Student: The target is a phage gp6-like head-tail connector protein from Burkholderiaceae.

Target sequence: MQLFVTVPPSTEAISLEEAKLHLRVDGADDDDEISGFIVAARETAEKELQRPLLLQTCESRGDTFPCGKLRLWKDVTEVTSVAYQDDTGALATLAADQYRLMSGAFLMPVSTWPRGTDVVVTFKCGAFDVSNMPKSIIVWMKIQIGGLYENREASTTNQRFQTPGRFIEGLIERYASPEL

Starting binder: SSAFERLVLHALEHSDSPEGRAAVIRTFLRYARRNGYSEDDIEIVRQALASVENGGDDAELNRLKRFLRRRQ

A model of the two together, with the target as the first chain:
Amino acid sequence: MQLFVTVPPSTEAISLEEAKLHLRVDGADDDDEISGFIVAARETAEKELQRPLLLQTCESRGDTFPCGKLRLWKDVTEVTSVAYQDDTGALATLAADQYRLMSGAFLMPVSTWPRGTDVVVTFKCGAFDVSNMPKSIIVWMKIQIGGLYENREASTTNQRFQTPGRFIEGLIERYASPEL
Amino acid sequence: SSAFERLVLHALEHSDSPEGRAAVIRTFLRYARRNGYSEDDIEIVRQALASVENGGDDAELNRLKRFLRRRQ
Repeated sequence: MQLFVTVPPSTEAISLEEAKLHLRVDGADDDDEISGFIVAARETAEKELQRPLLLQTCESRGDTFPCGKLRLWKDVTEVTSVAYQDDTGALATLAADQYRLMSGAFLMPVSTWPRGTDVVVTFKCGAFDVSNMPKSIIVWMKIQIGGLYENREASTTNQRFQTPGRFIEGLIERYASPEL
Repeated sequence: SSAFERLVLHALEHSDSPEGRAAVIRTFLRYARRNGYSEDDIEIVRQALASVENGGDDAELNRLKRFLRRRQ
């Protein structure tokens, strides 16, 4: 099964206004650039933690159904659909009462998976929302944003922010999803 | 290598969106011009930015990543 993000988060945990306050920026000239840094910081945090931080829509795609567990990703909150080509080649969907979401990470069939190809499972996932994002993850992302923004104006001799790798890892390591 | 180069490389290795990538490469291009990088090196950065903004394949982005890795 391959994982695809099809709809990214609609809102970031750090607003443009919050980022500008952190950076001590008053005007709007840099808004697009700072918005890009916010996106980059969140995506980098998701890769470091190996989990979705905010509500987003994904697809898990495979050639056939597995014999048992159908892996999705992590922090799955809703399964929207299970689609496949049946043995006649027609597009079919599996009824929602024919499978169960387990541990926010995989599907189990109620009895057995049907025969089919081109399996696509559409689902929503996210560990947090804007109101409950851990502050250490927020701090980690702000450090990334600050480094990107401040050094755009600096020379090598006057860089104000350098974050050691071990400090950064310590901020968010406890929120990483264990490998299964 | 500088701490900023490490930050840029880390962000480019982990961000997949064109919006995030373009912002990071733009800020690195500005940095490179201010810090006396060669014209050949600045061209690597410029080509990566143009590729990301135009929806190109990852060839120029990967060239930029290799350039940054060599400097580490």

All structures and binding outcomes here are computed, not measured.

Is the binder change S15I a predicted upgrade?

Tutor: No, it's a large downgrade. The binder's loop residue S15 rests against target A40 and hydrogen-bonds to target E43. Isoleucine is bulkier and has no hydroxyl for that bond, which may be why the model finds no reliable docking.

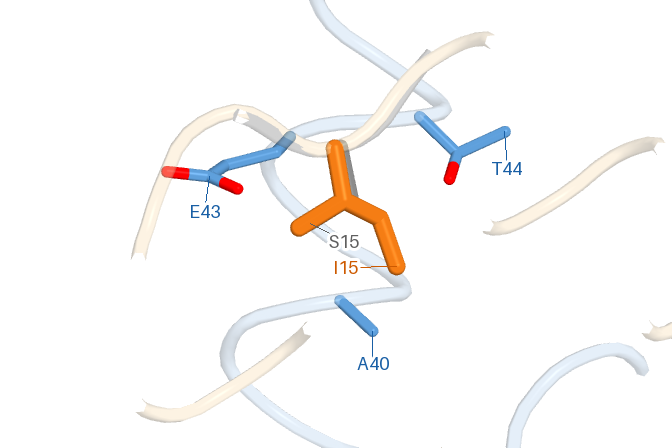
S15I near target A40, E43 and T44, with the old side chain gray, the new one orange and target residues blue. These views use one predicted model apiece and draw its polar contacts as dashes; the text goes by what most predictions agree on, which may be fewer bonds.

Student: Which direction does predicted affinity move with A23L?

Tutor: Sharply downward. A23, in the binder's second helix, lies against target G36 and F37. The mutant has no dependable placement, suggesting that leucine is too big where the helices meet.

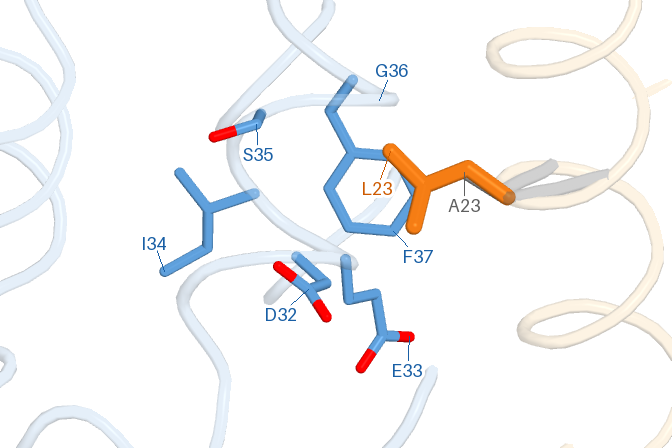
A23L overlaid on the earlier pose, near target E33, G36 and F37.

Student: Does D16T make the binder stickier in the model?

Tutor: No, about equally sticky, so we keep the starting design. This loop position retains its backbone hydrogen bond to target E43, but trades a salt bridge with target K47 for another hydrogen bond to E43. Binder N35 also loses its bond to the backbone of target T156. The salt bridge seems replaceable.

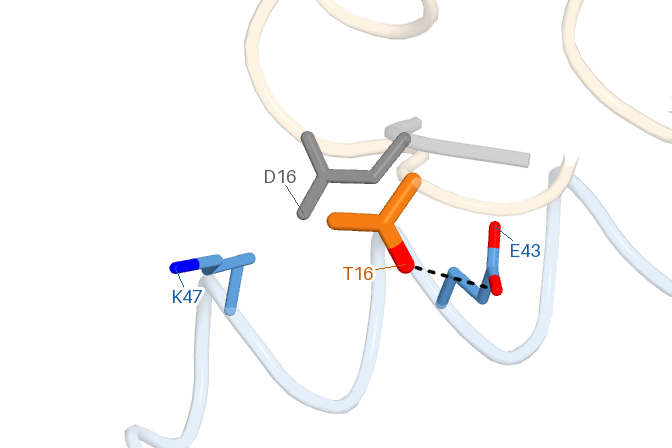
D16T beside target E43 and K47.

Student: Is the mutant with S17V, T27W and N35Y an upgrade?

Tutor: No, it's a major predicted downgrade, with no trustworthy complex. In the binder's loop, S17 hydrogen-bonds to target E43. In its second helix, T27 sits against target F37 and R152, while N35 touches target S155 and bonds to T156. Lost hydrogen bonds or added bulk could be responsible, but no change can be singled out.

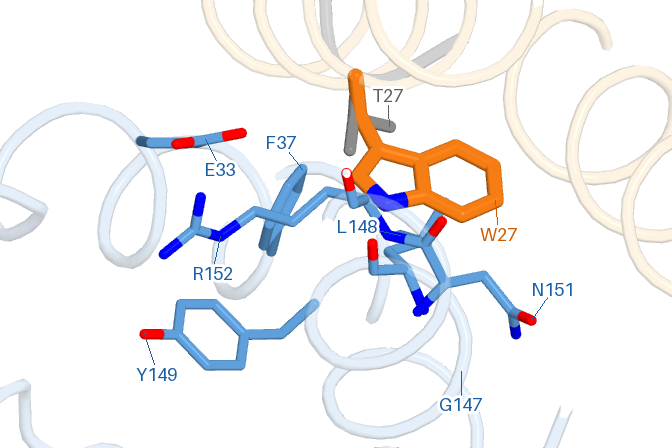
T27W overlaid on the earlier pose, near target F37, L148 and R152.

Student: Which way does affinity move with F4A, T27A and N35R?

Tutor: Far downward in the prediction, and the docking becomes uncertain. F4, in the binder's first helix, covers target L148 and N151. The alanines remove packing surface there and at position 27, while arginine may be too long to reproduce N35's bonds. Any of these could contribute.

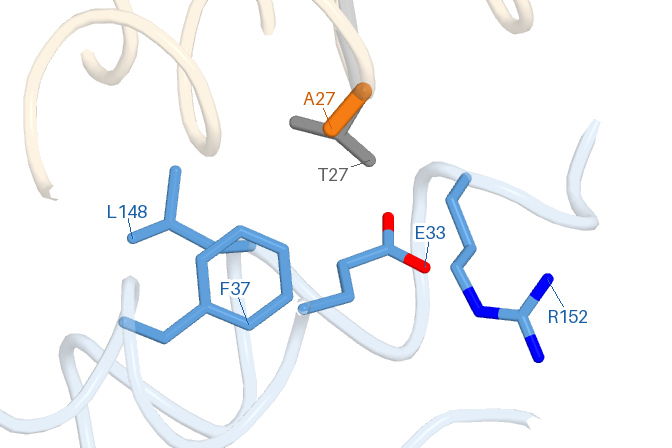
T27A overlaid on the earlier pose, near target F37, L148 and R152.

Student: Does A23M make the binder stickier?

Tutor: No, it's predicted to be much less sticky, without a settled binding position. Methionine is more flexible than leucine yet fares poorly too, so the space against target G36 and F37 probably suits only a small side chain.

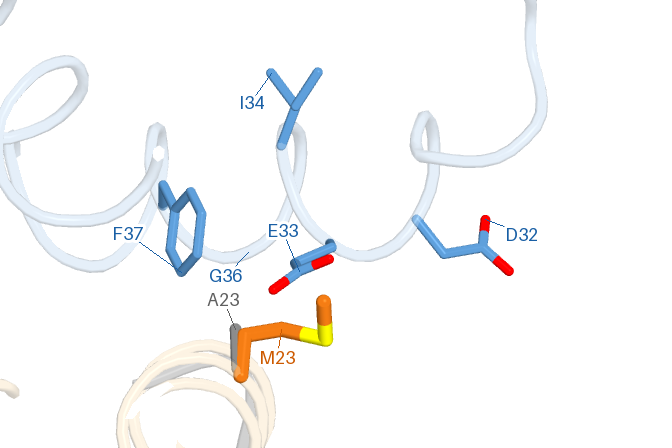
A23M overlaid on the earlier pose, near target E33, G36 and F37.

Student: Is L7F an upgrade over the best design so far?

Tutor: No, it's a steep computed downgrade. L7, in the binder's first helix, nestles against target G147 and L148. Phenylalanine is also hydrophobic, but the model can't dock it convincingly, perhaps because its rigid ring fits that surface badly.

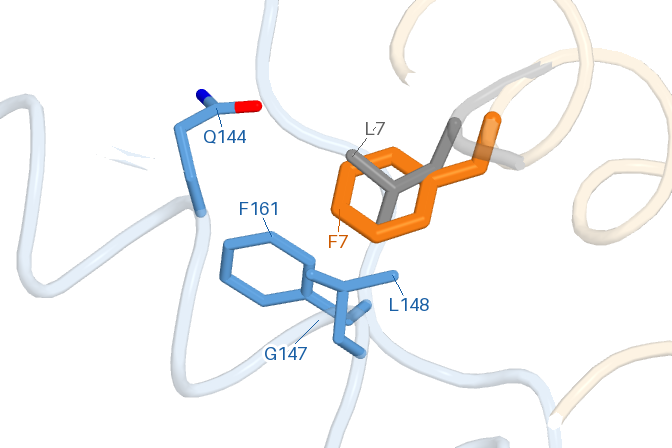
L7F near target Q144, G147 and L148.

Student: Where does affinity go with D16N, S17F and A23T?

Tutor: Predicted affinity falls a long way, and no clear binding arrangement emerges. The mutant removes the charge that pairs with target K47, drops a hydroxyl beside target E43, and puts a branched side chain against target G36 and F37. The earlier single changes make positions 17 and 23 likelier culprits than 16, though that is inference.

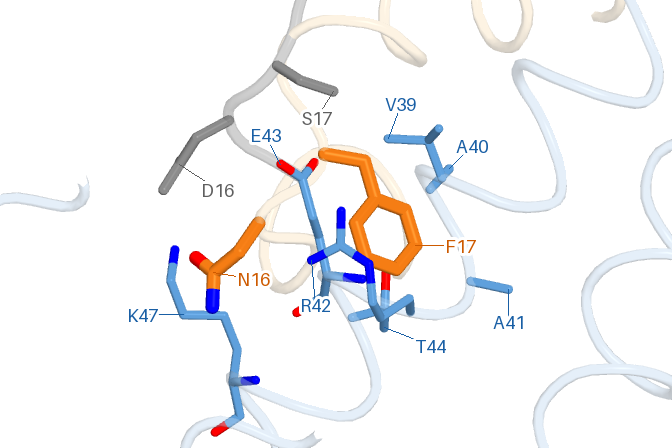
S17F and D16N overlaid on the earlier pose, near target A40, E43 and K47.

Student: Do H10R, A11H and T27M make the binder stickier?

Tutor: Yes, much stickier in the prediction, and this becomes the best design so far. In the binder's first helix, H10 hydrogen-bonds to target E48 and leans on W140, whereas R10 forms salt bridges with target E48 and E169. A11 only grazes target T44, but H11 hydrogen-bonds to T44 and Q144 and packs against both and L148.

In the second helix, M27 keeps threonine's contacts with target F37 and R152 and also reaches L148. Binder H14 gains packing against target E48, and binder Y31 against target A154. Charge pairing and fuller packing plausibly help, though the three changes share the credit.

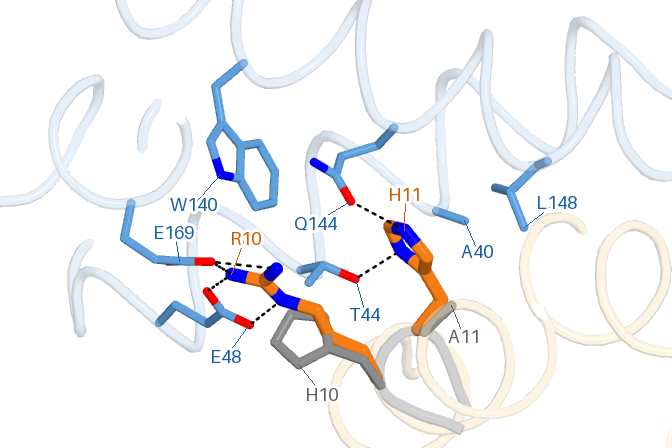
H10R and A11H near target T44, E48, Q144, L148 and E169.

Student: Is adding L7V, E19F and M27E an upgrade?

Tutor: No, it's a severe predicted downgrade that leaves the docking unresolved. Valine shortens the binder's reach toward target G147 and L148, and phenylalanine puts a ring where E19, in the second helix, touches target G36. Glutamate brings a charge beside the target's hydrophobic F37 and L148, which looks costly, but isn't tested alone.

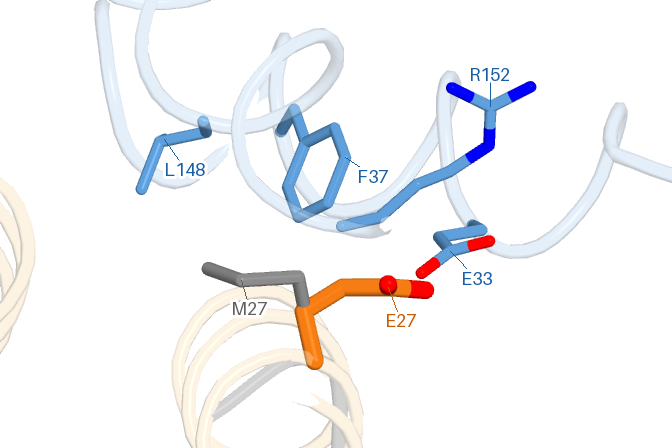
M27E overlaid on the earlier pose, near target F37, L148 and R152.

Student: Which direction does modelled affinity move with R34S?

Tutor: Downward. R34, in the binder's second helix, hydrogen-bonds to the backbone of target R152 and lies along E153. Serine seems too short, making no lasting contact. Binder E19 also loses its packing with target G36, as does binder N35 with target S155.

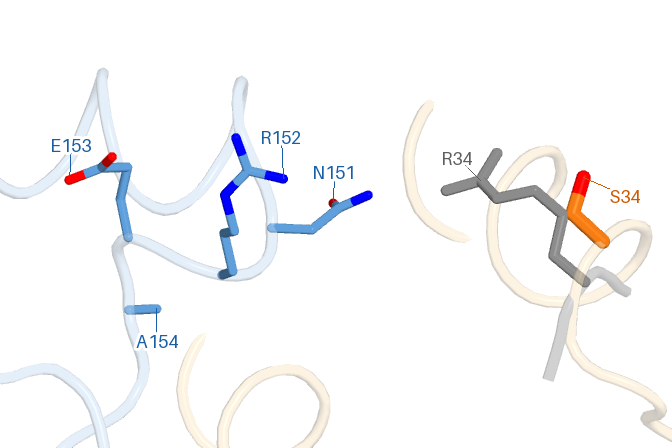
R34S near target R152, E153 and A154.

Student: Do G20L, M27L and Y31K make the binder stickier?

Tutor: No, far less sticky by prediction, with no credible docking. All three lie in the binder's second helix. G20 just skims target G36, V39 and A40, M27 meets target F37, L148 and R152, and Y31 covers target A154 and S155. Crowding at 20, branching at 27 or losing the ring at 31 could each matter.

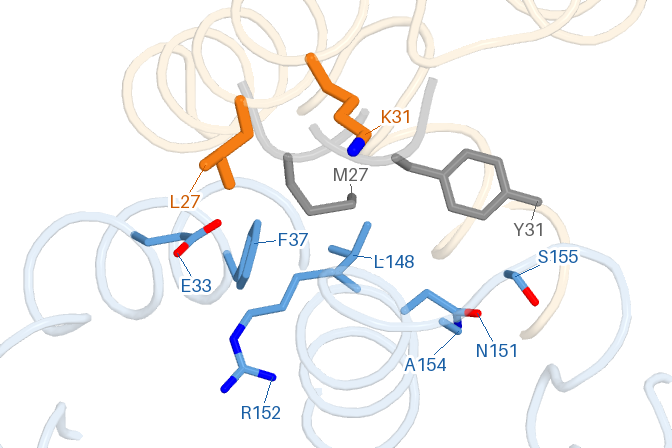
M27L and Y31K overlaid on the earlier pose, near target F37, L148, A154 and S155.

Student: Is R34V an upgrade?

Tutor: No, it's a predicted downgrade. Valine only brushes target E153 and cannot make arginine's hydrogen bond to the target backbone. Like serine, it apparently lacks the reach and positive charge that suit this acidic spot.

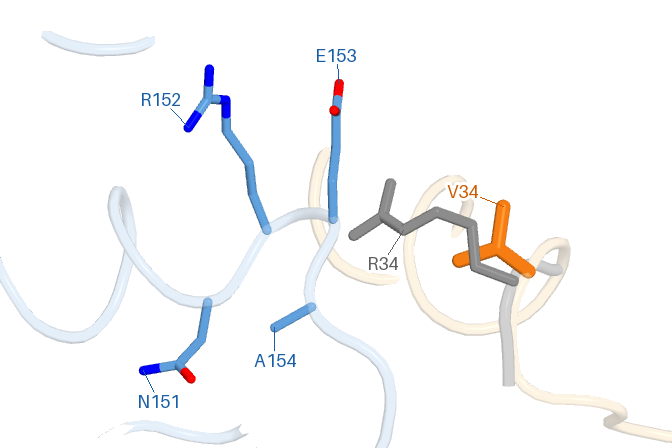
R34V near target R152, E153 and A154.

Student: Which way does affinity move with G20L alone?

Tutor: Steeply downward in the model, which cannot place the binder reliably. Glycine's faint contact with target G36, V39 and A40 probably reflects a close approach with no room for leucine. This change alone could account for the earlier mutant that contained it.

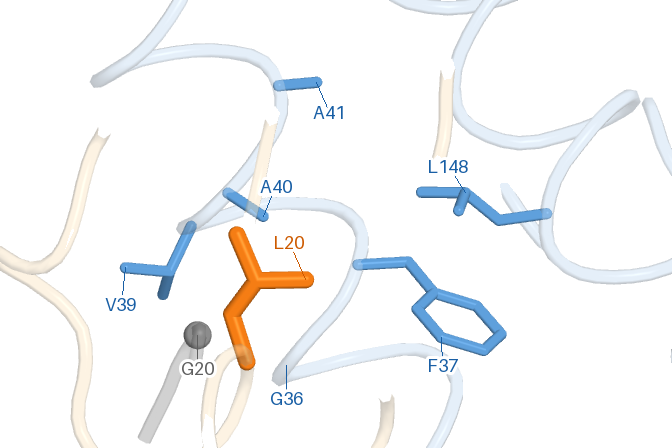
G20L overlaid on the earlier pose, near target G36, V39 and A40.

Student: Does S17Y make the binder stickier?

Tutor: No, it's predicted to be much less sticky, and its placement is uncertain. Serine holds target E43 through both backbone and side chain. Tyrosine has a hydroxyl too, but likely carries it too far out to preserve that grip.

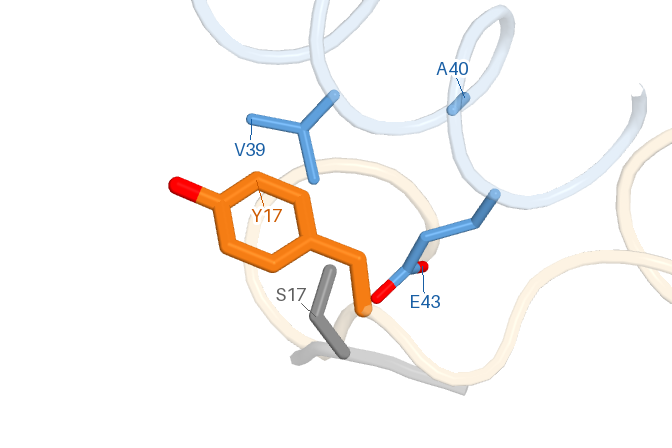
S17Y overlaid on the earlier pose, near target V39, A40 and E43.

Student: Is E19L an upgrade?

Tutor: Yes, it's a predicted upgrade, and becomes the best design so far. Glutamate touches target G36, while leucine packs against both S35 and G36. Removing a negative charge near the target's D32 may also help. The gain comes despite binder R34 losing its hydrogen bond to the backbone of target R152.

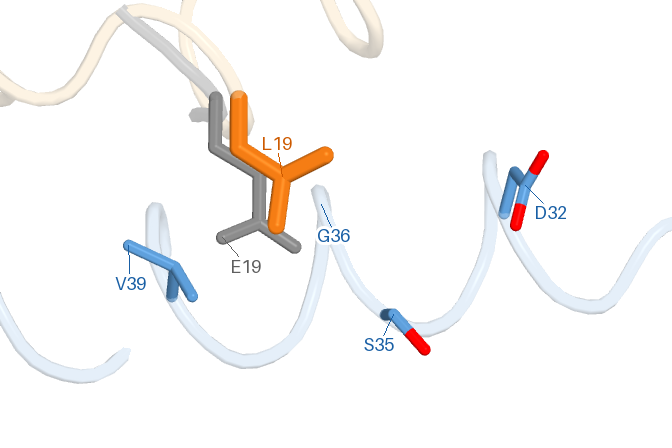
E19L near target D32, S35, G36 and V39.

Student: Where does affinity go with H14N, G20A and E39P?

Tutor: Far downward, as computed. In the binder's first helix, N14 keeps histidine's contacts with target T44 and K47, but loses the packing and hydrogen bond with E48. A20 now presses on target V39 and A40. Position 39, in the binder's third helix, makes no lasting contact either way, though proline might disturb the fold.

Binder S15 also lets go of target A40 and E43, and binder V24 of target L148. The added methyl at 20 might push the partners apart, but the changes can't be separated.

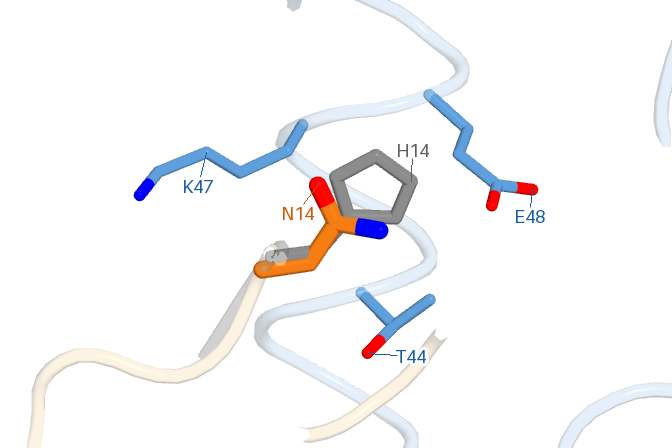
H14N near target T44, K47 and E48.

Student: Which design is best overall?

Tutor: The one carrying H10R, A11H, E19L and T27M. It is predicted to bind far better than the start, with a confidently modelled interface.

Final binder: SSAFERLVLRHLEHSDSPLGRAAVIRMFLRYARRNGYSEDDIEIVRQALASVENGGDDAELNRLKRFLRRRQ

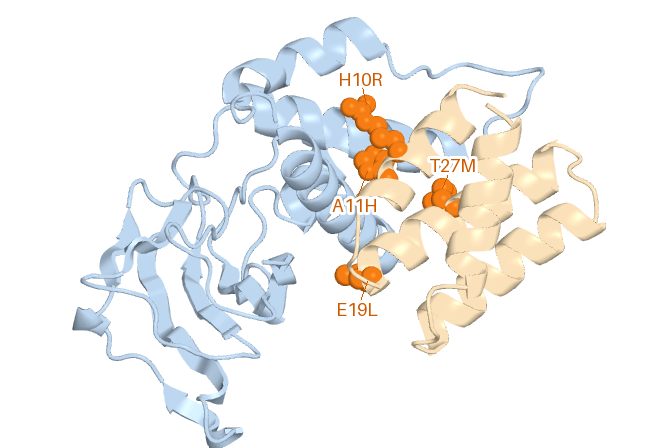
The final complex, with the target pale blue, the binder pale orange and the changed side chains as orange spheres.

Student: So what does this target want from a binder?

Tutor: The predictions favor hydrophobic cover around target L148, from binder F4, L7, V24 and M27, with leucine at 19 against target S35 and G36. They favor arginine at binder position 10, facing target E48 and E169, and histidine at 11, bonding to target T44 and Q144, although those two and M27 are only assessed together.

In the binder's loop, small serines at 15 and 17 suit target E43, while 16 accepts aspartate or threonine. The favored design also retains H14 against target E48, R30 paired with target E33, the long, positive R34 at target E153, and Y31 and N35 along the target's loop from A154 to T156.

The predictions argue against bulky side chains at binder positions 15, 17, 20 and 23, phenylalanine at 7, and short side chains at 34. Where the binder passes closest to target G36, F37 and A40, they favor keeping its glycine at 20 and alanine at 23.